Substitutions in a nanobody against a Hymenobacter cupin

The target was a cupin domain-containing protein from Hymenobacter.

Target sequence: MTRSTPAFRPATDLTWEKTAPGVRRTLIAYNDDLLLVKIEFEAGAVGTLHHHAHSQISYVESGEFTVTVGEETRILHAGDSFYAAPNVPHSVMARQAGTLLDSFSPLREDFLPPSK

Starting nanobody, numbered sequentially and not by an antibody scheme: QVQLVESGGGSVQAGGSLRLSCAASGYTYPLLSVAWFRQAPGKGDERVAVIVTDNGATNYADSVKGRFTISQDNAKNTVYLQMNSLKPEDTALYYCASLTLNPRGRVHENWGQGTQVTVSS

Folding the sequences together gives this model.
Amino acid sequence: MTRSTPAFRPATDLTWEKTAPGVRRTLIAYNDDLLLVKIEFEAGAVGTLHHHAHSQISYVESGEFTVTVGEETRILHAGDSFYAAPNVPHSVMARQAGTLLDSFSPLREDFLPPSK
Amino acid sequence: QVQLVESGGGSVQAGGSLRLSCAASGYTYPLLSVAWFRQAPGKGDERVAVIVTDNGATNYADSVKGRFTISQDNAKNTVYLQMNSLKPEDTALYYCASLTLNPRGRVHENWGQGTQVTVSS
Repeated sequence: MTRSTPAFRPATDLTWEKTAPGVRRTLIAYNDDLLLVKIEFEAGAVGTLHHHAHSQISYVESGEFTVTVGEETRILHAGDSFYAAPNVPHSVMARQAGTLLDSFSPLREDFLPPSK
Repeated sequence: QVQLVESGGGSVQAGGSLRLSCAASGYTYPLLSVAWFRQAPGKGDERVAVIVTDNGATNYADSVKGRFTISQDNAKNTVYLQMNSLKPEDTALYYCASLTLNPRGRVHENWGQGTQVTVSS
């Protein structure tokens, strides 16, 4: 009954979902303990301020982001990352088109399609 | 408190032009971005254009690309949307939104009330 993706995830198998204006995401791989998500942003697109119980590490694959974690704001570039501890508020704004790789532990069940 | 006031809406025949203005006031911290959204009857909100205010980067929805241009005048704290080659499908309530960085370092969203654009065939 463990939820998981197959061991190999070709990029062509990924399905994309628009989640906000100028923002789309795809679930790359997961099981109950881990989730990796790819999120693409157009310039000026926003990942809105929110918090969750899951630990989150985000890596800037490309582009440039204004990132707020807790009460600190930084501009992050490709290769930079941030860590949102459980329940720490965070938000991002894409300063130019770019991509984040977001990891979560445990699984963000709210990102999964509804059962059935 | 940041206030956004839109102006420049109205009625125009297809093929015409309008320029919308979004005047920002009441902020003591930098604007990070300004976007134009539109709400057509029976449709969801669409972000039609955005400008990142410190580097000038822009993005446009495919539906308006080549016809609409977003620009800023920092001396007047105003962002414009130049709308050319208007189509009846562009009929909507147009409103602007901004991101600001508040004094505690948090990003805050601000929304205007909107200005109506009606394009007749």

All structures and outcomes below are computed predictions, and none was confirmed by experiment.

Step 1. The nanobody received arginine in place of Asn55 in CDR2 and asparagine in place of Arg106 in CDR3. Asn55 had hydrogen-bonded to the backbone of target Arg95, and Arg106 had formed a salt bridge with target Glu71. Predicted affinity fell. The variant could not be placed reliably on the target. Either a positive charge beside Arg95 or the removal of a salt bridge could have been responsible.

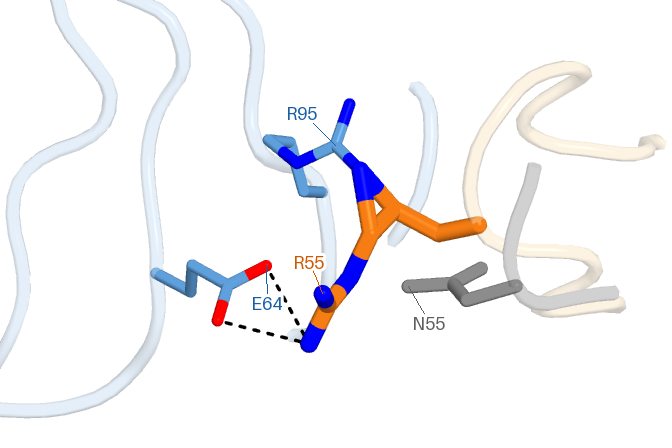
Arginine in place of Asn55 near target Glu64 and Arg95, with the old side chain gray, the new one orange and target residues blue. In every panel, a dashed line is a polar contact in that particular model; the text counts only contacts that most of the models share.

Step 2. Returning to the starting design, this step put glutamate in place of Leu99, a CDR3 residue that lay against target Val46 and Met93. Predicted binding was weaker, and no dependable pose emerged. A carboxylate gives up favorable contact with water when buried, and these nonpolar side chains probably offered nothing in return.

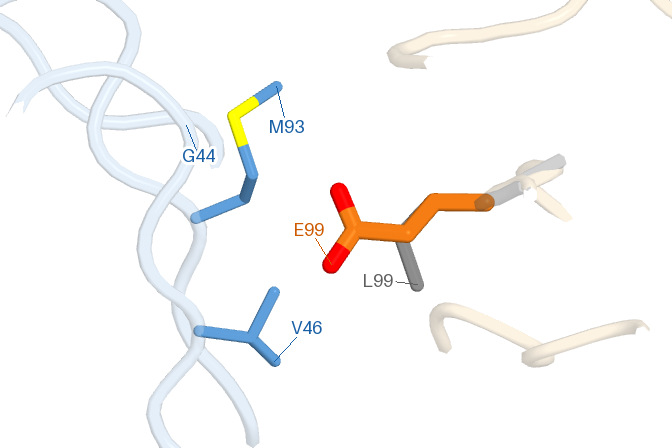
Glutamate in place of Leu99, overlaid on the earlier pose, with target Gly44, Val46 and Met93.

Step 3. CDR2 took methionine in place of Val52, glutamine in place of Asp54 and tryptophan in place of Asn55. Val52 had rested on target Met93 and Arg95, while Asp54 paired with the charge of Arg95 and Asn55 bonded to its backbone. The variant scored far below the starting design. Its position was uncertain, but losing the salt bridge or crowding the loop with tryptophan were plausible causes.

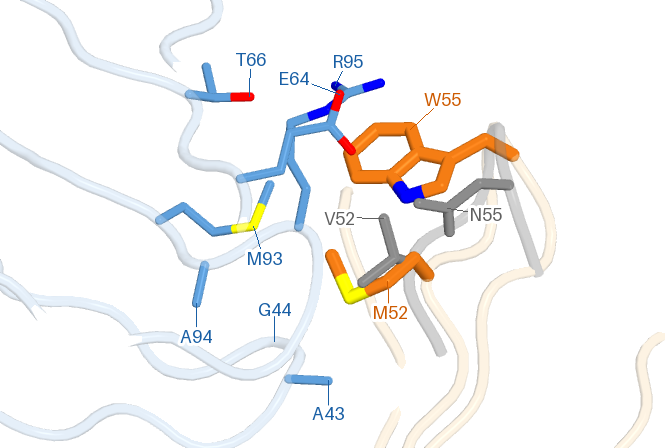
Methionine in place of Val52 and tryptophan in place of Asn55, with target residues including Met93, Ala94 and Arg95.

Step 4. In CDR3, arginine went in place of Leu101 and phenylalanine in place of Gly105. Both old residues had met target Thr73, the leucine by packing and the glycine through a backbone hydrogen bond. The modelled interaction became much weaker, with no trustworthy arrangement of the two proteins. The added charge or bulk may have kept the loop from lying against that strand.

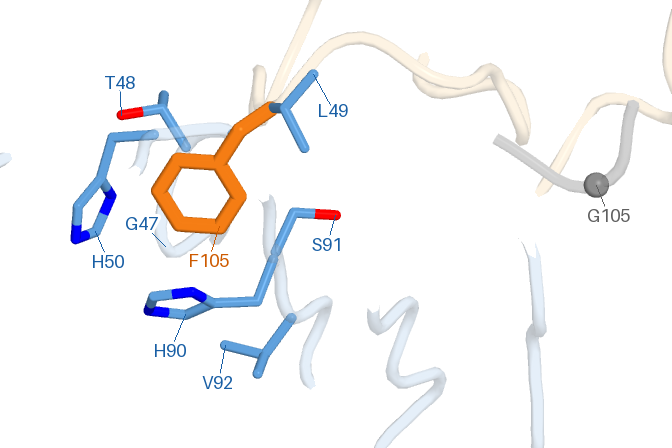
Phenylalanine in place of Gly105, overlaid on the earlier pose, with target residues including Leu49, His50 and Ser91.

Step 5. The only substitution was proline in place of Val107, which had grazed target Thr68 and Ser91 from CDR3. Predicted affinity rose, and the variant became the best design so far. Pro107 nestled against target Leu49 and Thr68. Its compact ring probably fitted this surface more closely, and proline's restricted backbone may also have steadied the loop.

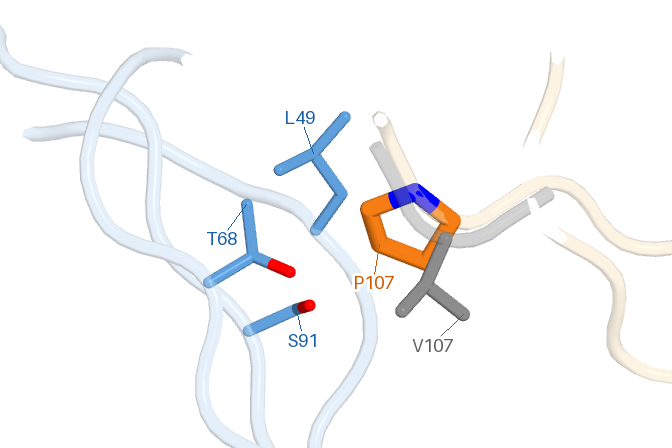
Proline in place of Val107, with target Leu49, Thr68 and Ser91.

Step 6. The Pro107 design received valine in place of Ala57 in CDR2 and asparagine in place of Gly105. Ala57 had only brushed target Ala43 and Arg95, and Gly105 had made the backbone bond to Thr73. Predicted binding was stronger, and both substitutions were kept. Asn105 preserved that bond, leaned on target Glu71 and hydrogen-bonded to its backbone, while Val57 remained peripheral. The amide's new bond was the likelier source of the gain, though it was not tested alone.

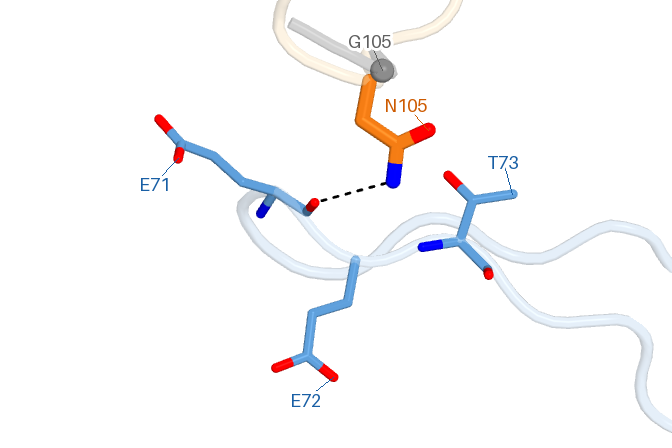
Asparagine in place of Gly105, with target Glu71, Glu72 and Thr73.

Step 7. Next came methionine in place of Ser33 in CDR1 and serine in place of Pro103 in CDR3. Ser33 had made slight contact with target Met93, and Pro103 had no consistent partner. Predicted affinity increased, so both were carried forward. Met33 lightly touched target Gly44 as well as Met93, and Ser103 stayed clear of the target. Such small changes did not readily explain the gain.

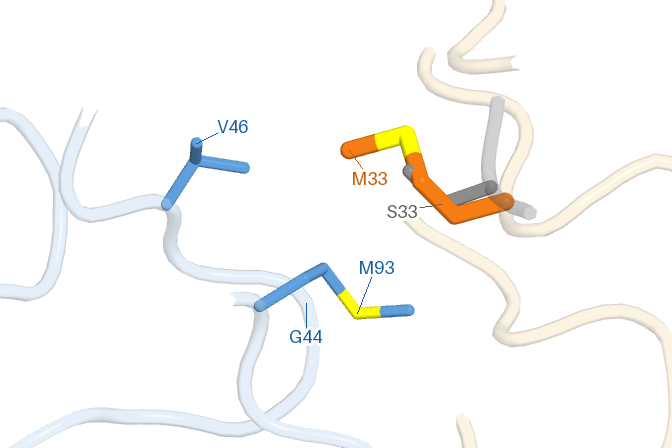
Methionine in place of Ser33, with target Gly44, Val46 and Met93.

Step 8. This step tried aspartate in place of Val57, which by then rested against target Gln96, and asparagine in place of Arg104, a CDR3 residue salt-bridged to target Glu71. Predicted affinity dropped sharply. Both new residues made only glancing contacts, and the nanobody's Asn59 lost a hydrogen bond to target Glu42. With packing and charge pairing disturbed together, the cost could not be assigned to either substitution.

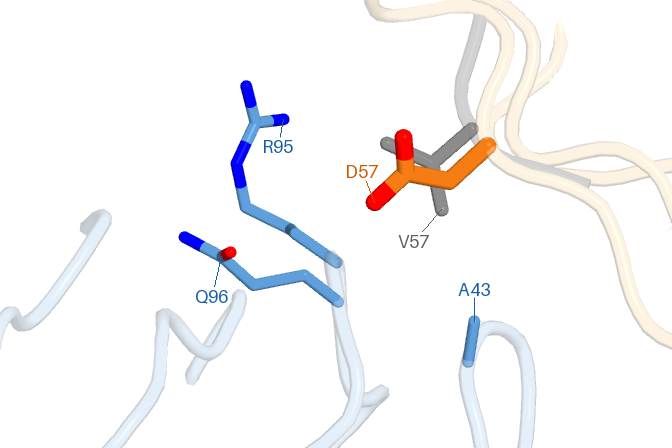
Aspartate in place of Val57, with target Ala43, Arg95 and Gln96.

Step 9. The design from step 7 took phenylalanine in place of Tyr29, a CDR1 residue without steady target contact, and tyrosine in place of Leu99, which lay on target Met93. The variant scored above its parent and replaced it. Tyr99 covered target Val46 and Met93 and hydrogen-bonded to Ser91, while Phe29 found no partner. Elsewhere, the nanobody gained packing at target Gly44 and Pro21, but its Asn105 and Arg106 lost some contacts. Tyrosine probably suited the site by pairing a broad ring with a polar tip.

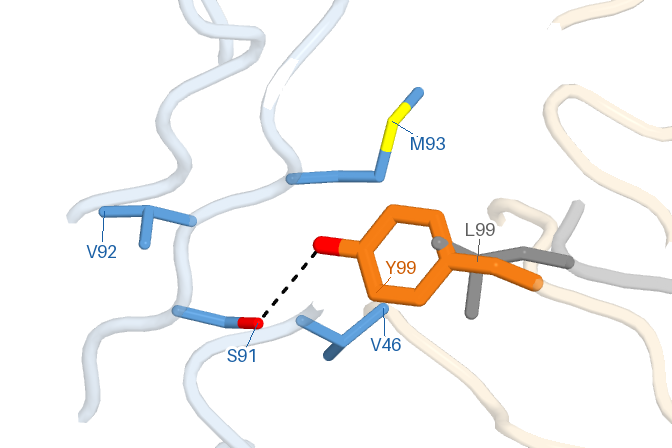
Tyrosine in place of Leu99, with target Val46, Ser91, Val92 and Met93.

Step 10. Three substitutions followed: isoleucine in place of Pro30 in CDR1, methionine in place of Val52, and aspartate in place of Asn102 in CDR3. Only Val52 had consistently touched the target, at Met93 and Arg95. The modelled interaction grew stronger, making this the best design so far. Met52 kept both partners, and the other two still had none. Other nanobody residues gained packing at target Ala43, Val46 and Glu71, while packing at Pro21 and the bond from Asn55 to target Arg95 disappeared. The gain had no clear single source, but it suggested that methionine alone had not caused the loss in step 3.

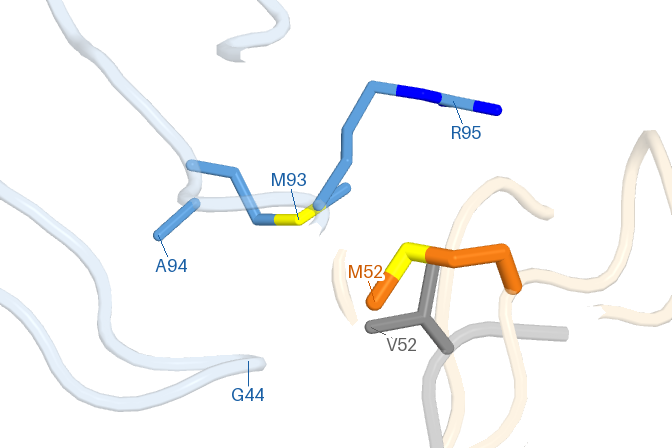
Methionine in place of Val52, with target Gly44, Met93, Ala94 and Arg95.

Step 11. That design received isoleucine in place of Val50 in CDR2, isoleucine in place of Met52 and glutamate in place of Tyr99. Val50 had sat on target Gly44, Met52 on Met93 and Arg95, and Tyr99 on Val46 and Met93 with its bond to Ser91. Predicted binding was far weaker, and the pose was unresolved. Glutamate was the natural suspect after step 2, although the isoleucines may have contributed.

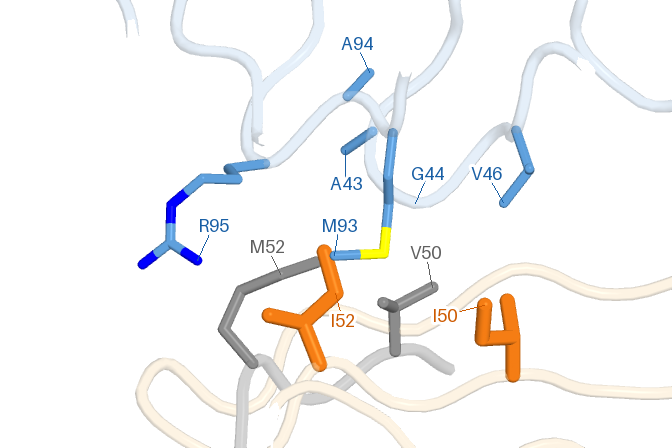
Isoleucine in place of both Val50 and Met52, with target residues including Gly44, Met93 and Arg95.

Step 12. Leucine in place of Asn55, now only skimming target Arg95, was combined with phenylalanine in place of Tyr99, the residue bonded to target Ser91. Predicted affinity decreased greatly. Leu55 pressed against Arg95, but Phe99 met target Thr66 and Thr73 instead of Val46 and Met93. The nanobody also lost packing at target Gly44 and hydrogen bonds to the backbones of Pro21 and Glu71. The tyrosine hydroxyl may have held the ring in position, though Leu55 could also have shifted the pose.

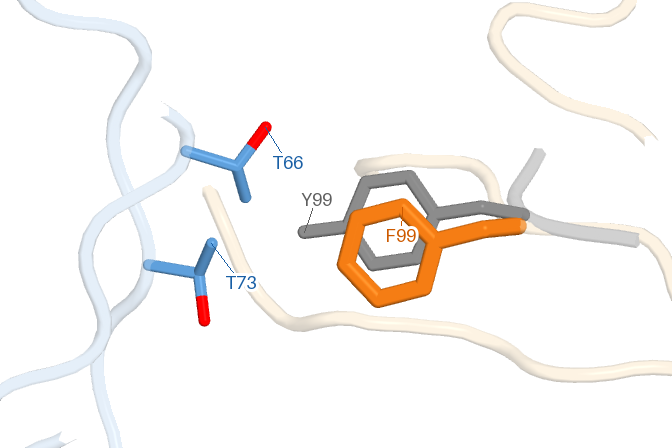
Phenylalanine in place of Tyr99, with the old nanobody overlaid on the new pose, near target Thr66 and Thr73.

Step 13. Arginine went in place of Leu101, which lay against target Thr73, and tryptophan in place of Pro107, which fitted among target Leu49, Thr68 and Ser91. The variant scored well below the best design so far and had no reliable placement. Tryptophan may have been too large for the proline's site. Arg101 had now appeared in two heavy losses, but never alone.

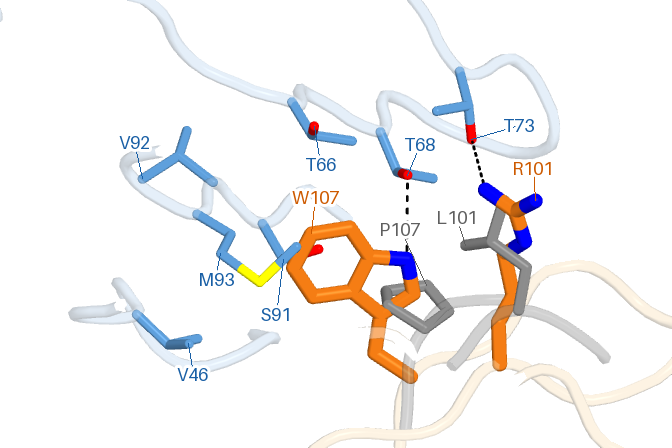
Tryptophan in place of Pro107 and arginine in place of Leu101, with target residues including Thr68, Thr73 and Ser91.

Step 14. This variant carried lysine in place of Met33, by then settled against target Gly44 and Met93, and leucine in place of Pro107, the partner of target Leu49, Thr68 and Ser91. The modelled interaction weakened greatly, leaving the pose in doubt. Lysine may have brought an unpaired charge to a nonpolar patch, while leucine removed the proline's constraint on the backbone.

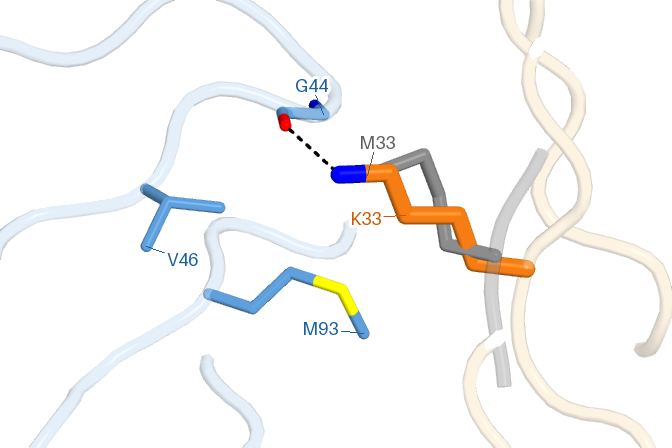
Lysine in place of Met33, with target Gly44, Val46 and Met93.

Step 15. Aspartate was tested in place of Glu109, a CDR3 residue that lay along target Val46 and hydrogen-bonded to Thr48. Predicted affinity fell. Asp109 kept the bond and sat against Thr48 but no longer packed with Val46, although the nanobody's Phe37 regained contact with target Pro21. Since the charge was unchanged, glutamate's extra methylene group probably mattered, letting it reach both partners.

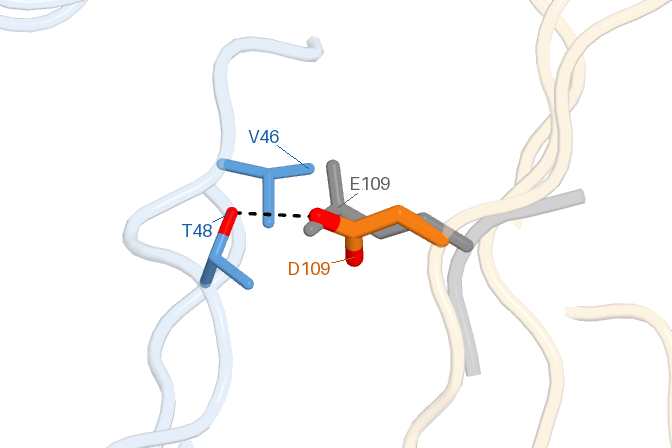
Aspartate in place of Glu109, with target Val46 and Thr48.

Step 16. Aspartate in place of Asn55, at the fringe of target Arg95, accompanied asparagine in place of Arg104, the salt-bridge partner of target Glu71. Predicted binding was essentially unchanged, and neither was kept. Asp55 formed a salt bridge with Arg95 but approached the like charge of target Glu64, while Asn104 hardly reached Glu71. One bridge may have offset the other. Asn104 could evidently be tolerated here, which cast more suspicion on Asp57 in step 8.

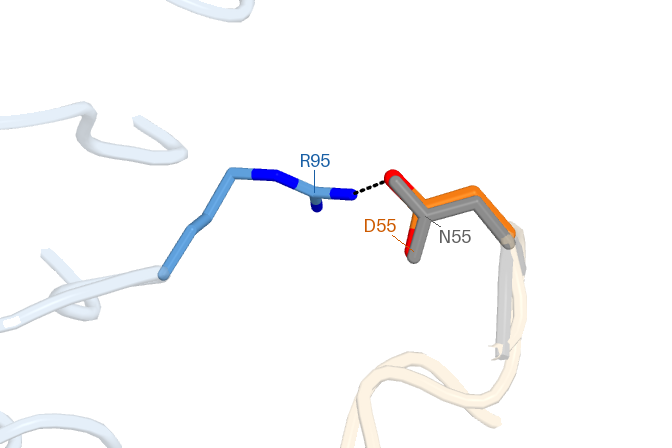
Aspartate in place of Asn55, with target Arg95.

Step 17. CDR1 received tyrosine in place of Leu32, which had been in light contact with target Thr66 and Met93. Predicted binding was weaker. Tyr32 sat more firmly against Thr66, so the contacts gave no clear explanation; the larger ring may have disturbed neighboring loops.

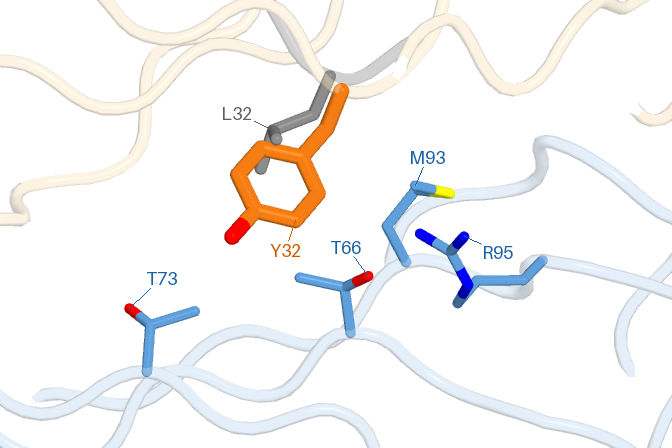
Tyrosine in place of Leu32, with target Thr66, Thr73, Met93 and Arg95.

Step 18. Leucine in place of Pro107 was tried alone, at the site formed by target Leu49, Thr68 and Ser91. Predicted affinity decreased steeply. Leu107 only grazed target Thr68, Thr73 and Ser91. The nanobody's Met33 lost its packing with target Gly44, and framework Arg47 traded contacts at target Pro21 and Ala45 for a bond to the Gly44 backbone. Proline's shape and rigidity thus seemed to position the wider interface, and its removal could have sufficed for the loss in step 14.

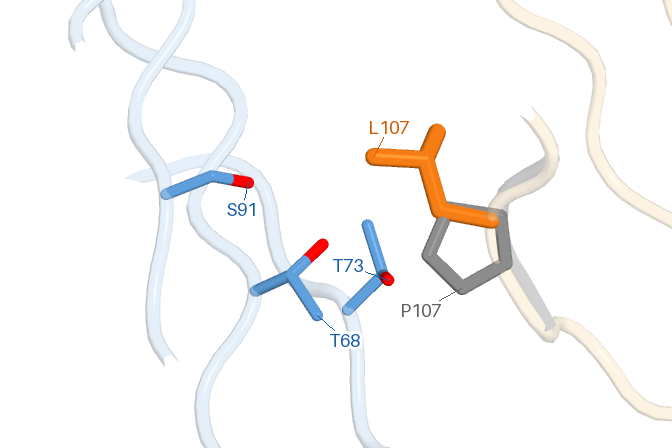
Leucine in place of Pro107, with the old nanobody overlaid on the new pose, near target Thr68, Thr73 and Ser91.

Step 19. Phenylalanine went in place of Leu32, loosely touching target Thr66 and Met93, and asparagine in place of Met52, which rested on target Met93 and Arg95. The variant scored far below the best design so far, and no credible pose was found. A ring at position 32 may again have fitted poorly, and asparagine probably lacked the nonpolar surface that valine and methionine had supplied at 52.

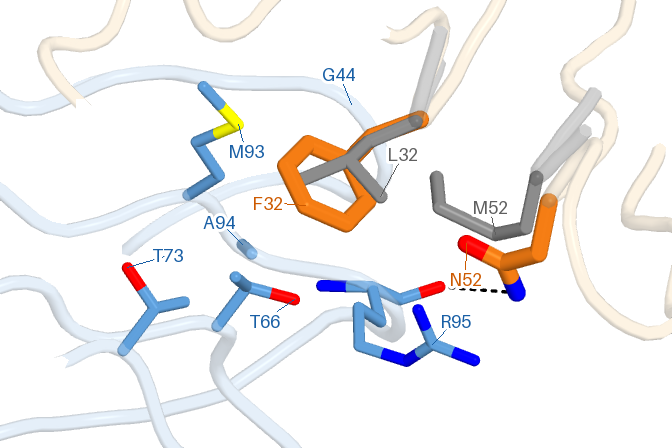
Asparagine in place of Met52 and phenylalanine in place of Leu32, with target residues including Thr66, Met93 and Arg95.

The best design overall was the one from step 10, which carried the substitutions of steps 5, 6, 7, 9 and 10. Its predicted binding was far stronger than that of the starting nanobody, and its interface was modelled with confidence.

Final sequence: QVQLVESGGGSVQAGGSLRLSCAASGYTFILLMVAWFRQAPGKGDERVAVIMTDNGVTNYADSVKGRFTISQDNAKNTVYLQMNSLKPEDTALYYCASYTLDSRNRPHENWGQGTQVTVSS

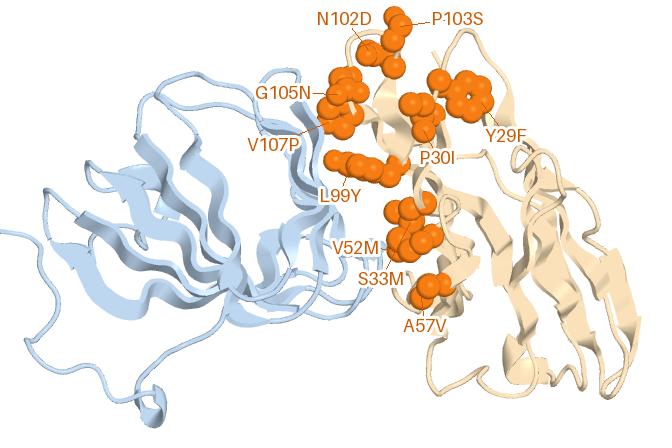
The final complex, with the target pale blue, the nanobody pale orange and side chains that differ from the start as orange spheres.

For this target, the predictions favored nonpolar cover over Gly44, Val46 and Met93, supplied by the nanobody's Met33, Val50, Met52 and Tyr99, with the tyrosine hydroxyl reaching target Ser91. In CDR3 they favored a compact proline at 107 against target Leu49, Thr68 and Ser91, and a glutamate at 109 long enough to span target Val46 and Thr48. The best design also held Leu101 against target Thr73 and a small amide, Asn105, bonded to the backbone of target Glu71. Complementary charges completed the interface: nanobody Arg47 with target Glu42, Asp54 with target Arg95, and Arg104 with target Glu71, although the last appeared replaceable.

The predictions most clearly disfavored glutamate at nanobody position 99, leucine at 107, aspartate at 109 and tyrosine at 32. Positive charge at 33, 55 or 101, aspartate at 57, asparagine at 52, phenylalanine at 32 or 99, and large rings at 55, 105 or 107 also accompanied weaker predicted binding, but only in combinations, so those warnings were less certain.